The target was a Barstar family protein from a Rhodocyclaceae bacterium.

Target sequence: MISSSQTPPQDFLAGPNGLMPLPPTDYAALPLYPDEDNTHCIEIALGIAAKKAGILAAFARAFDMPRWFGHNWDALYDCLTDLDWLPAGDFVVLLSGSIANAQDRATLVSLLEEVCDAWQARGVAFHLFIDPALIEGA

Starting minibinder: SILDVFRDAFSSEEEAEEFFSNVESKLRERRKKGRLIALNALLWLRRHLRDRGFSSESIEYLSAEFISWAAEILNQ

Predicted structure:
């Protein structure tokens, strides 16, 4: 027997990590708060038809990546599963925009799924809300 | 009101009142986590609407209404 997921949660602060489709226009109006409860709120707006270099730069800027960040997919994965230059805490990531190249889109989505899994295995919340347009083509 | 907007989304007015009352209570109680609470509540709500057979267009409309409602609470 499985408990019904139809029952609203009593505490909206828990849940498994993963890519959660959510249109960005709906949450842009939500206020940004300084992270006092060990939660990092990271917003990544790729813009329209972002290319690989722009995608990598947007992530590097949003996560305050160190100068040694290599600006390639493998380096992105390594940094996103490390993040030791940031204070310890949970992550809420809001990813919006579109990507010019379908292969780059598929690569990013697969990479982010692996990142969420890596943090899940460590018991760290990594909540990624992603523009549905970024995953519909994958 | 938000209940009027979501009239057809829940099995009863009581079910809708329970959901929105709970979300509002959490948003006011834990304002510093308000964005995360609203996003997770919205995620549940979108799943709920999909399971009830709402079209993608209706879900997007209702999602925007929910976020506007949550943003008003957080900005008070």
């Amino acid at each position: 027997m499985i408990s019904s997921s139809q029952t609203p949660p009593q505490d909206f602060l828990a849940g498994p990590n993963g890519l959660m489709p959510l249109p960005p226009t709906d949450y842009a109006a939500l206020p940004l708060y300084p992270d006092e409860d060990n939660t990092h709120c990271i917003e990544i707006a790729l813009g329209i038809a972002a290319k690989k270099a722009g995608i990598l730069a947007a992530f590097a800027r949003a996560f305050d990546m160190p100068r040694w960040f290599g600006h390639n997919w493998d380096a992105l994965y390594d940094c996103l599963t490390d993040l030791d230059w940031l204070p310890a805490g949970d992550f809420v990531v809001l990813l919006s925009g579109s990507i010019a190249n379908a292969q780059d889109r598929a690569t990013l989505v697969s990479l982010l799924e692996e990142v969420c899994d890596a943090w899940q295995a460590r018991g760290v919340a990594f909540h990624l809300f992603i523009d549905p347009a970024l995953i519909e083509g994958a | 009101s938000i209940l009027d907007v979501f009239r057809d989304a829940f099995s009863s007015e009581e079910e809708a009142e329970e959901f929105f009352s709970n979300v509002e209570s959490k948003l006011r109680e834990r304002r510093k986590k308000g964005r995360l609470i609203a996003l997770n509540a919205l995620l549940w709500l979108r799943r709920h609407l999909r399971d009830r057979g709402f079209s993608s267009e209706s879900i997007e409309y209702l999602s925007a209404e929910f976020i506007s409602w949550a943003a008003e609470i957080l900005n008070q």

All structures, and every verdict on whether a mutation helped, hurt or left binding alone, were computed rather than measured.

The first binder variant was p.Asn40Phe+p.Asp51Glu+p.Ala64Arg. In helix 3, Asn40 had hydrogen-bonded to the backbone of target Phe12, and Asp51 to target Gln6, while Ala64 in helix 4 had grazed target Asp26. The combination was predicted to strengthen binding and was kept. Phe40 nestled among target Phe12, Leu13, Met20, His127 and Phe129, Arg64 lay against target Asp26, and Glu51 lost the hydrogen bond. Covering that largely hydrophobic patch plausibly helped, though no mutation was tested alone.

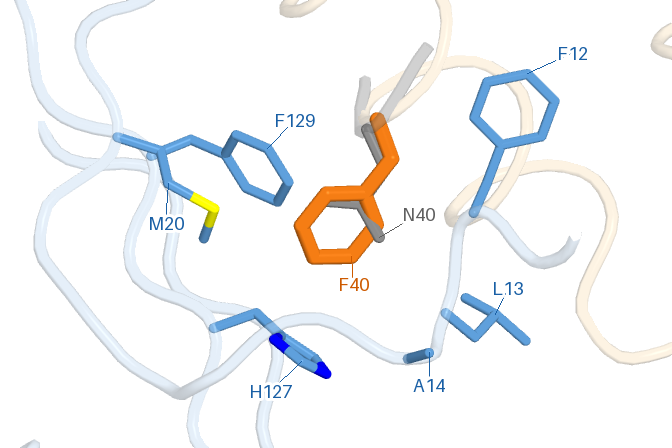
The site of p.Asn40Phe, with the old side chain gray, the new one orange, and target residues including Phe12, Met20 and Phe129 blue. Dashes in these pictures mark polar contacts in a single prediction; the text counts only contacts that most of the models share.

Next came p.Leu39Val+p.Phe40Val+p.Glu60Asp. Beside Phe40 and its patch, Leu39 had touched target Leu22, Tyr27, Leu30 and Phe129, and Glu60 in helix 4 had sat near target Asp26. By the model, this variant was less likely to bind, and it was dropped. No reliable complex emerged, perhaps because two short valines left the hydrophobic center underfilled.

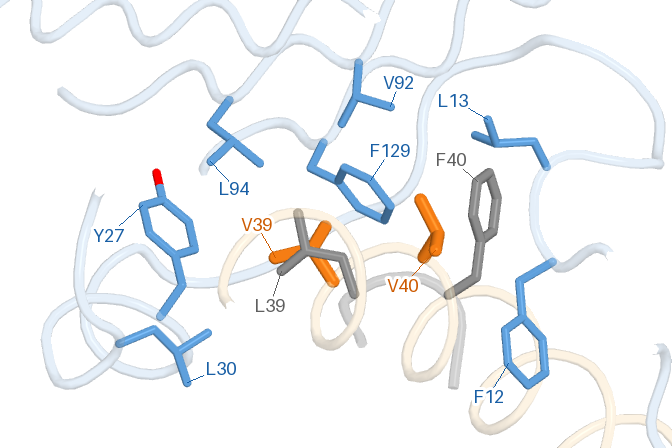
Mutations p.Leu39Val+p.Phe40Val, with target Phe12, Tyr27 and Phe129.

In helix 2, p.Lys26Gln replaced a lysine that had hydrogen-bonded to the backbone of target Gln10. It was computed to be favorable and joined the best design so far. Gln26 bonded to the backbones of both target Gln10 and Phe12, and also rested against the latter. An amide can both donate and accept hydrogen bonds, which probably suited this exposed loop.

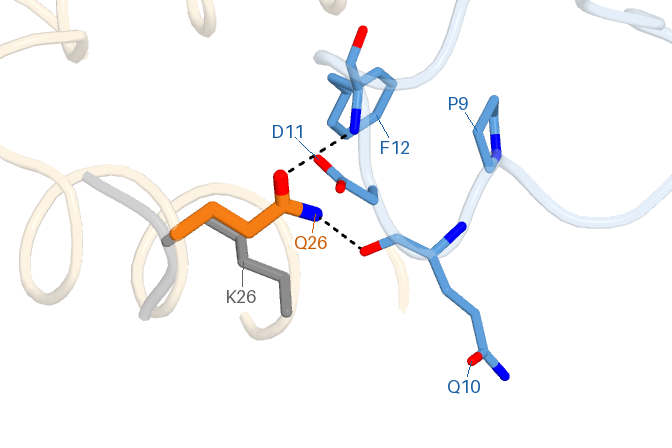
Mutation p.Lys26Gln, with target Gln10 and Phe12.

Variant p.Lys32Gly+p.Lys33Met altered a binder loop. Lys32 had formed a salt bridge with target Asp37, while Lys33 had touched target Leu13 and hydrogen-bonded to target Thr39. The pair was predicted to weaken binding. Gly32 made a backbone hydrogen bond with target Glu36, and Met33 still reached target Leu13, but this apparently did not repay the lysines' lost polar contacts.

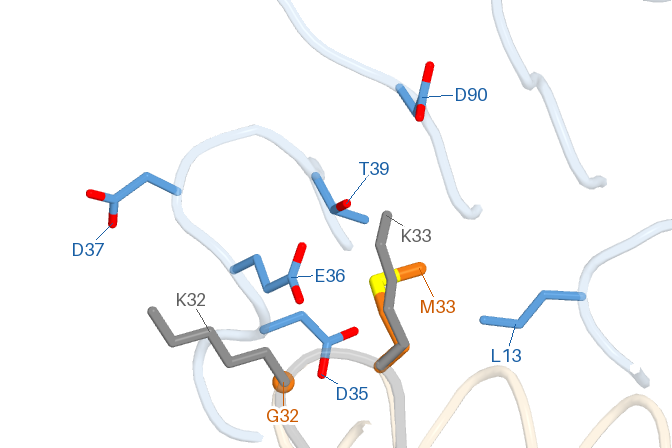
Mutations p.Lys32Gly+p.Lys33Met, with target Leu13, Glu36, Asp37 and Thr39.

Then came p.Lys32Arg+p.Leu42Tyr+p.Leu74Met. Lys32 had paired with target Asp37, Leu42 in helix 3 had rested on target Leu22, and Leu74 in helix 4 had brushed target Leu30. The set was computed to be unfavorable. Tyr42 hydrogen-bonded to target Asp26 and Met74 met target Leu30 and Pro31, but Arg32 made no salt bridge, and binder Arg46 lost its own to target Asp26. Those losses may have outweighed the gains.

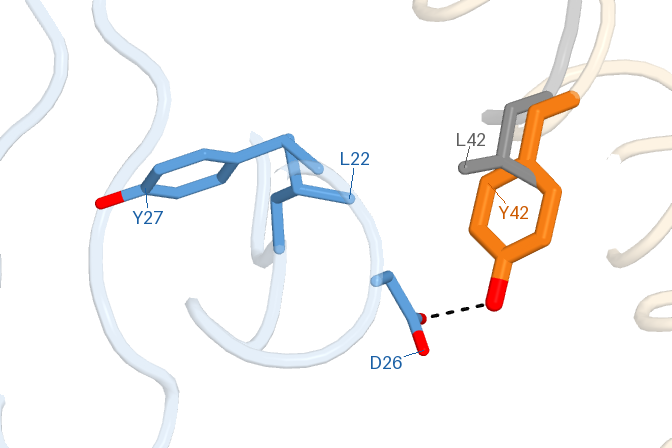
Mutation p.Leu42Tyr, with target Leu22, Asp26 and Tyr27.

With p.Ala38Met+p.Leu42Trp, two helix 3 side chains grew. Ala38 had scarcely reached target Leu30, and Leu42 had touched target Leu22. The model made this variant less likely to bind. Both new residues found contacts, but binder Leu36, Ile37 and Leu39 lost theirs with target Phe129, Phe12 and Leu22, respectively. The bulk may have unseated the helix.

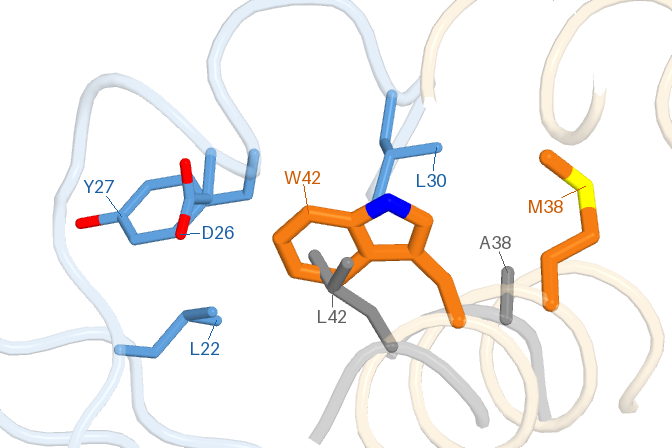
Mutations p.Ala38Met+p.Leu42Trp, with target Leu22, Asp26 and Leu30.

Variant p.Val23Met+p.Leu39Val changed a helix 2 valine lying on target Phe12 and the leucine contacting target Leu22, Tyr27 and Phe129. It was predicted to be severely damaging, and the binder could not be placed with confidence. Both variants carrying Val39 had now behaved this way, suggesting that the position needed leucine's reach, although neither isolated it.

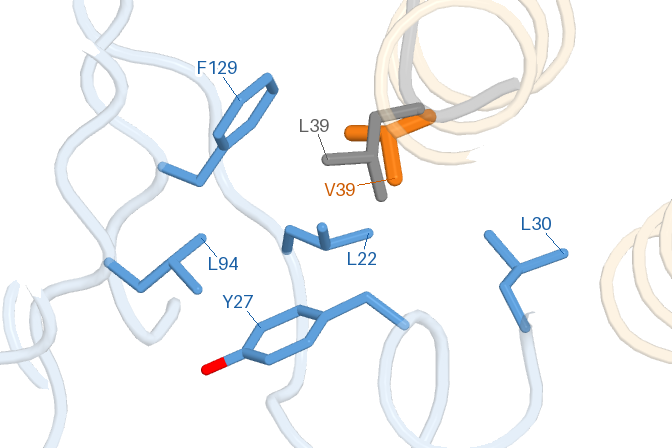
Mutation p.Leu39Val, with target Leu22, Tyr27 and Phe129.

In p.Leu42Arg+p.Ser63Gln, the leucine had touched target Leu22, and the helix 4 serine target Asp26. Predicted binding weakened greatly. With no dependable bound structure, there were no contacts to explain why, though a charge beside a hydrophobic surface could have been costly.

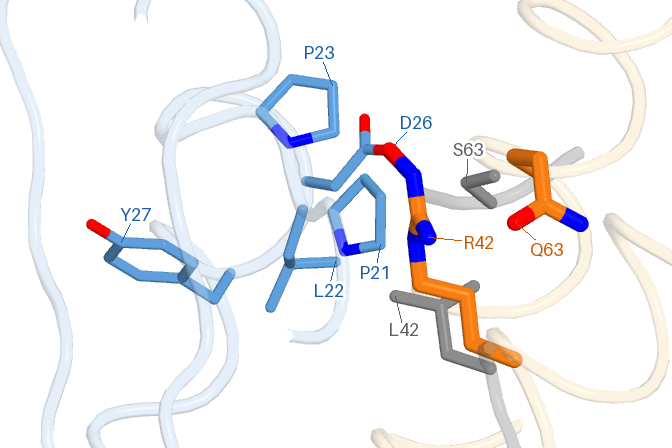
Mutations p.Leu42Arg+p.Ser63Gln, with target Leu22, Pro23 and Asp26.

Variant p.Gln26Arg+p.Leu74Ile replaced the glutamine bonded to target Gln10 and Phe12, and the leucine skimming target Leu30. It was computed to be unfavorable. Ile74 stayed marginal, while Arg26 touched target Phe12 without either hydrogen bond, and binder Arg30 lost its salt bridge to target Asp11. This again suggested that the loop preferred an amide to a positive charge.

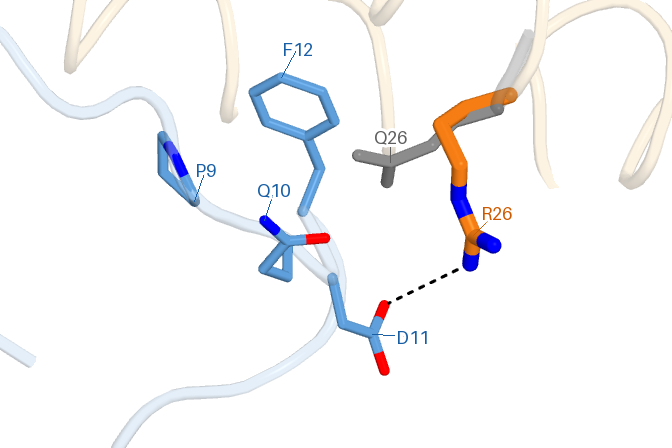
Mutation p.Gln26Arg, with target Gln10, Asp11 and Phe12.

On helix 4 came p.Arg64Asn+p.Ile67His. Arg64 had hydrogen-bonded to the backbone of target Thr25, and Ile67 had lain against target Tyr27, Ala29 and Leu30. This variant was far less likely to bind, by the model. Neither replacement held a lasting contact, so the shorter residue at 64 and the more polar one at 67 probably loosened this helix's hold.

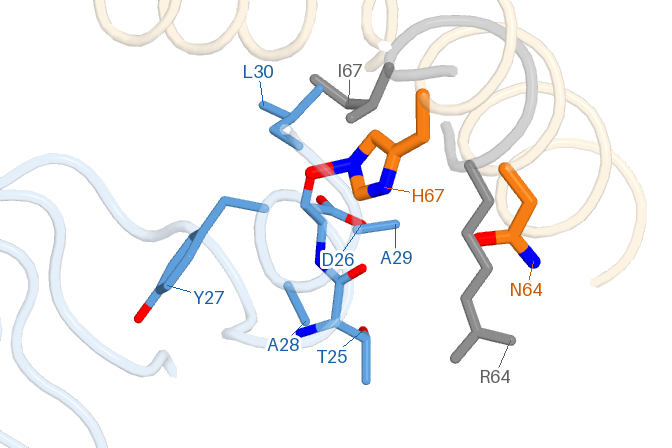
Mutations p.Arg64Asn+p.Ile67His, with target Thr25, Tyr27, Ala29 and Leu30.

In p.Val23Phe+p.Leu36Met, the valine had touched target Phe12, and the helix 3 leucine target Leu13, Val92 and Phe129. The pair was predicted to be tolerated, but was not adopted. Phe23 kept the same partner, and Met36 traded target Phe129 for His127, apparently an even hydrophobic exchange.

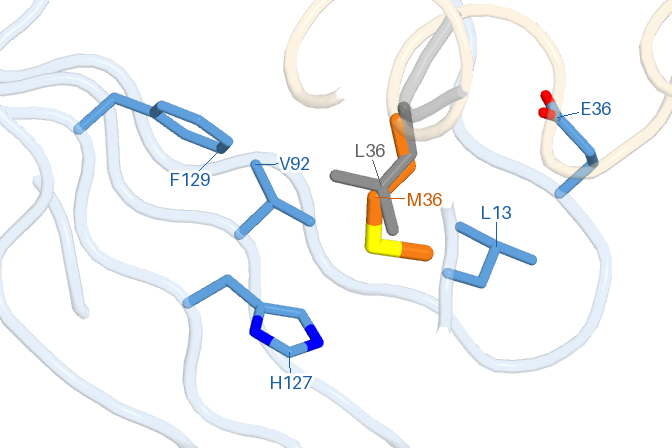
Mutation p.Leu36Met, with target Leu13, Val92, His127 and Phe129.

Variant p.Gly34Ala+p.Leu39Phe+p.Leu74Phe followed. Gly34, early in helix 3, had grazed target Glu36, Leu39 had met target Leu22, Tyr27 and Phe129, and Leu74 had brushed target Leu30. The result was computed to be highly unfavorable. Ala34 made no stable contact. Both phenylalanines reached more of the target, yet binder Ser63 and Arg64 let go of target Asp26 and Thr25. The rings may have displaced helix 4.

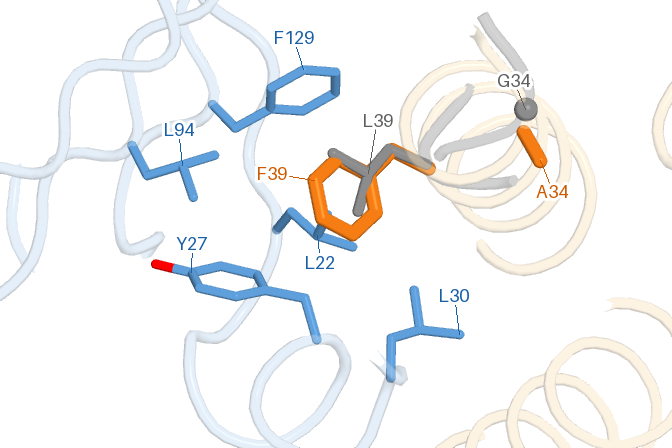
Mutations p.Gly34Ala+p.Leu39Phe, with target Leu22, Tyr27, Leu94 and Phe129.

The single mutation p.Phe40Ile removed the ring lying among target Phe12, Leu13, Met20, His127 and Phe129. Predicted binding was essentially unchanged, and phenylalanine stayed. Ile40 touched only target Phe12, so the contacts did not readily explain the tie. Perhaps a sizable hydrophobic residue mattered more than the ring itself.

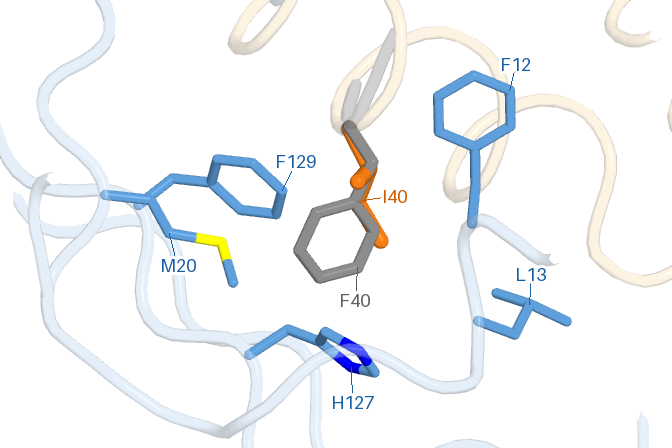
Mutation p.Phe40Ile, with target Phe12, Met20 and Phe129.

In p.Lys33Gln+p.Arg47Glu, the lysine had contacted target Leu13 and Thr39, while the helix 3 arginine had no regular partner. The pair was computed to be neutral and was left behind. Gln33 kept only target Leu13, and Glu47 touched target Ser4. The hydrogen bond to target Thr39 thus seemed dispensable, unless the new contact compensated.

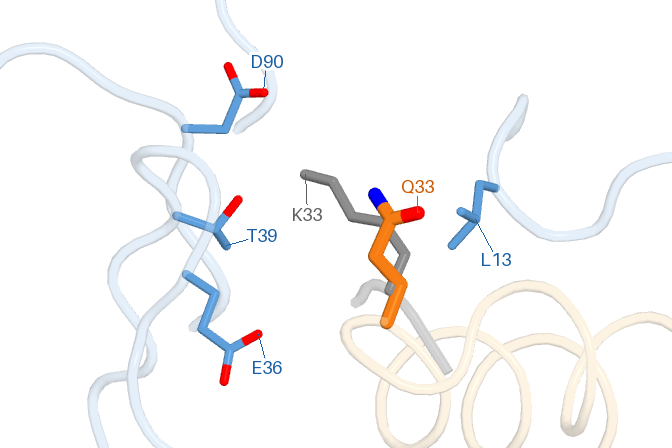
Mutation p.Lys33Gln, with target Leu13 and Thr39.

Variant p.Ala38Phe+p.Arg64Lys replaced the alanine near target Leu30 and the arginine bonded to target Thr25. It was predicted to weaken binding sharply. Phe38 lay on target Leu30, Lys64 held no partner, and binder Leu36 and Ile37 lost the same contacts as with Met38. Crowding at 38 was a likely cause, though both variants that removed Arg64 had also fared very poorly.

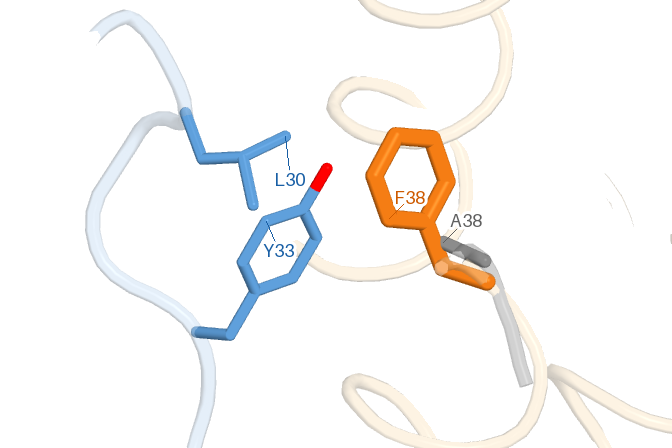
Mutation p.Ala38Phe, with target Leu30 and Tyr33.

Next was p.Glu51Asp+p.Glu60Ala. Glu51 had made no consistent contact, and Glu60 had sat near target Asp26. The pair was predicted to be advantageous and became the best design so far. The restored Asp51 only grazed target Ser5, as Ala60 did target Asp26. Relief of repulsion between negative charges was the likeliest reason, though it was not tested separately.

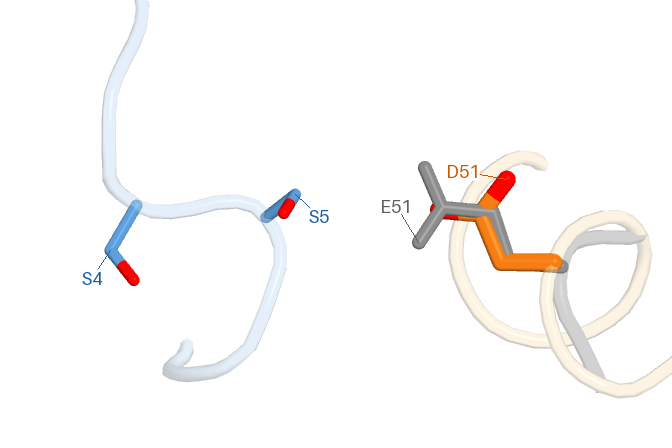
Mutation p.Glu51Asp, with target Ser4 and Ser5.

In p.Leu43Val+p.Phe66Leu, the helix 3 leucine had touched target Met20, Leu22 and Phe129, while the helix 4 phenylalanine had no persistent target partner. By the model, this variant was more likely to bind, and it was kept. Val43 retained the same partners, Leu66 gained none, and binder Lys33 lost a salt bridge to target Asp90. The contacts did not account for the improvement.

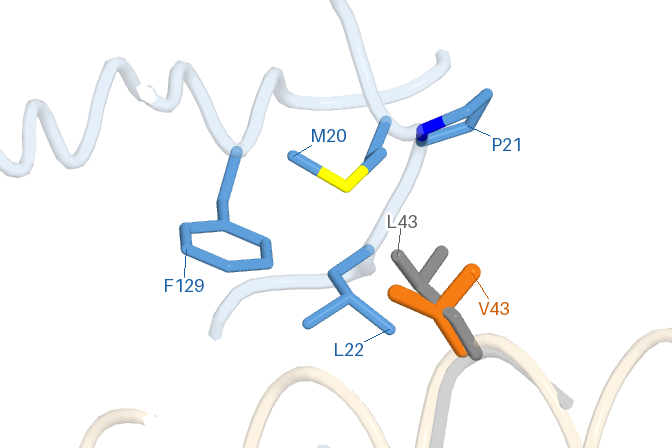
Mutation p.Leu43Val, with target Met20, Leu22 and Phe129.

That made the overall best design p.Lys26Gln+p.Asn40Phe+p.Leu43Val+p.Glu60Ala+p.Ala64Arg+p.Phe66Leu. It was predicted to be far more likely to bind than the start, with a confidently modelled interface.

Final sequence: SILDVFRDAFSSEEEAEEFFSNVESQLRERRKKGRLIALFALVWLRRHLRDRGFSSESIAYLSRELISWAAEILNQ

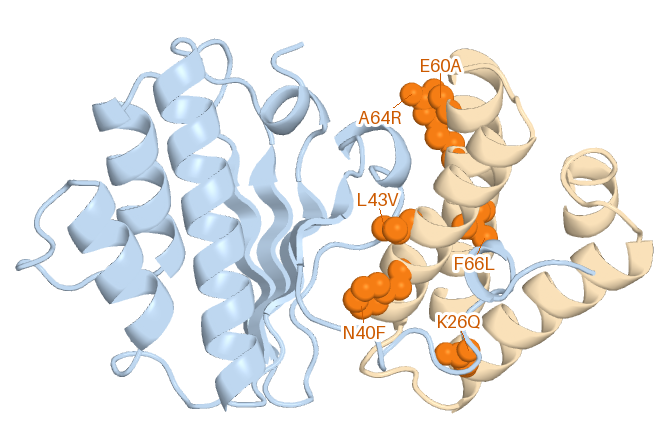
The final complex, with the target pale blue, the binder pale orange, and side chains that differ from the start as orange spheres.

Overall, the predictions favored a closely fitted hydrophobic face on helix 3. Binder Leu36, Ile37, Leu39, Phe40, Leu42 and Val43 covered the target surface around Phe12, Leu13, Met20, Leu22 and Phe129, flanked by binder Trp44 on target Pro8 and Pro9, and binder Ile67 on target Tyr27 and Leu30. Position 40 accepted isoleucine and position 36 methionine, whereas 39 and 42 did best as leucine and 38 as a small alanine. At the rim, the model preferred glutamine at binder position 26 for backbone hydrogen bonds, and binder Arg46, Arg64 and an uncharged residue 60 near target Asp26.

Mostly on the evidence of combined mutations, the predictions argued against bulk at binder positions 38 and 42, resizing Leu39, making 67 polar, or replacing Lys32 or Arg64. Larger side chains that gained contacts while costing their neighbors theirs were repeatedly computed to be unfavorable.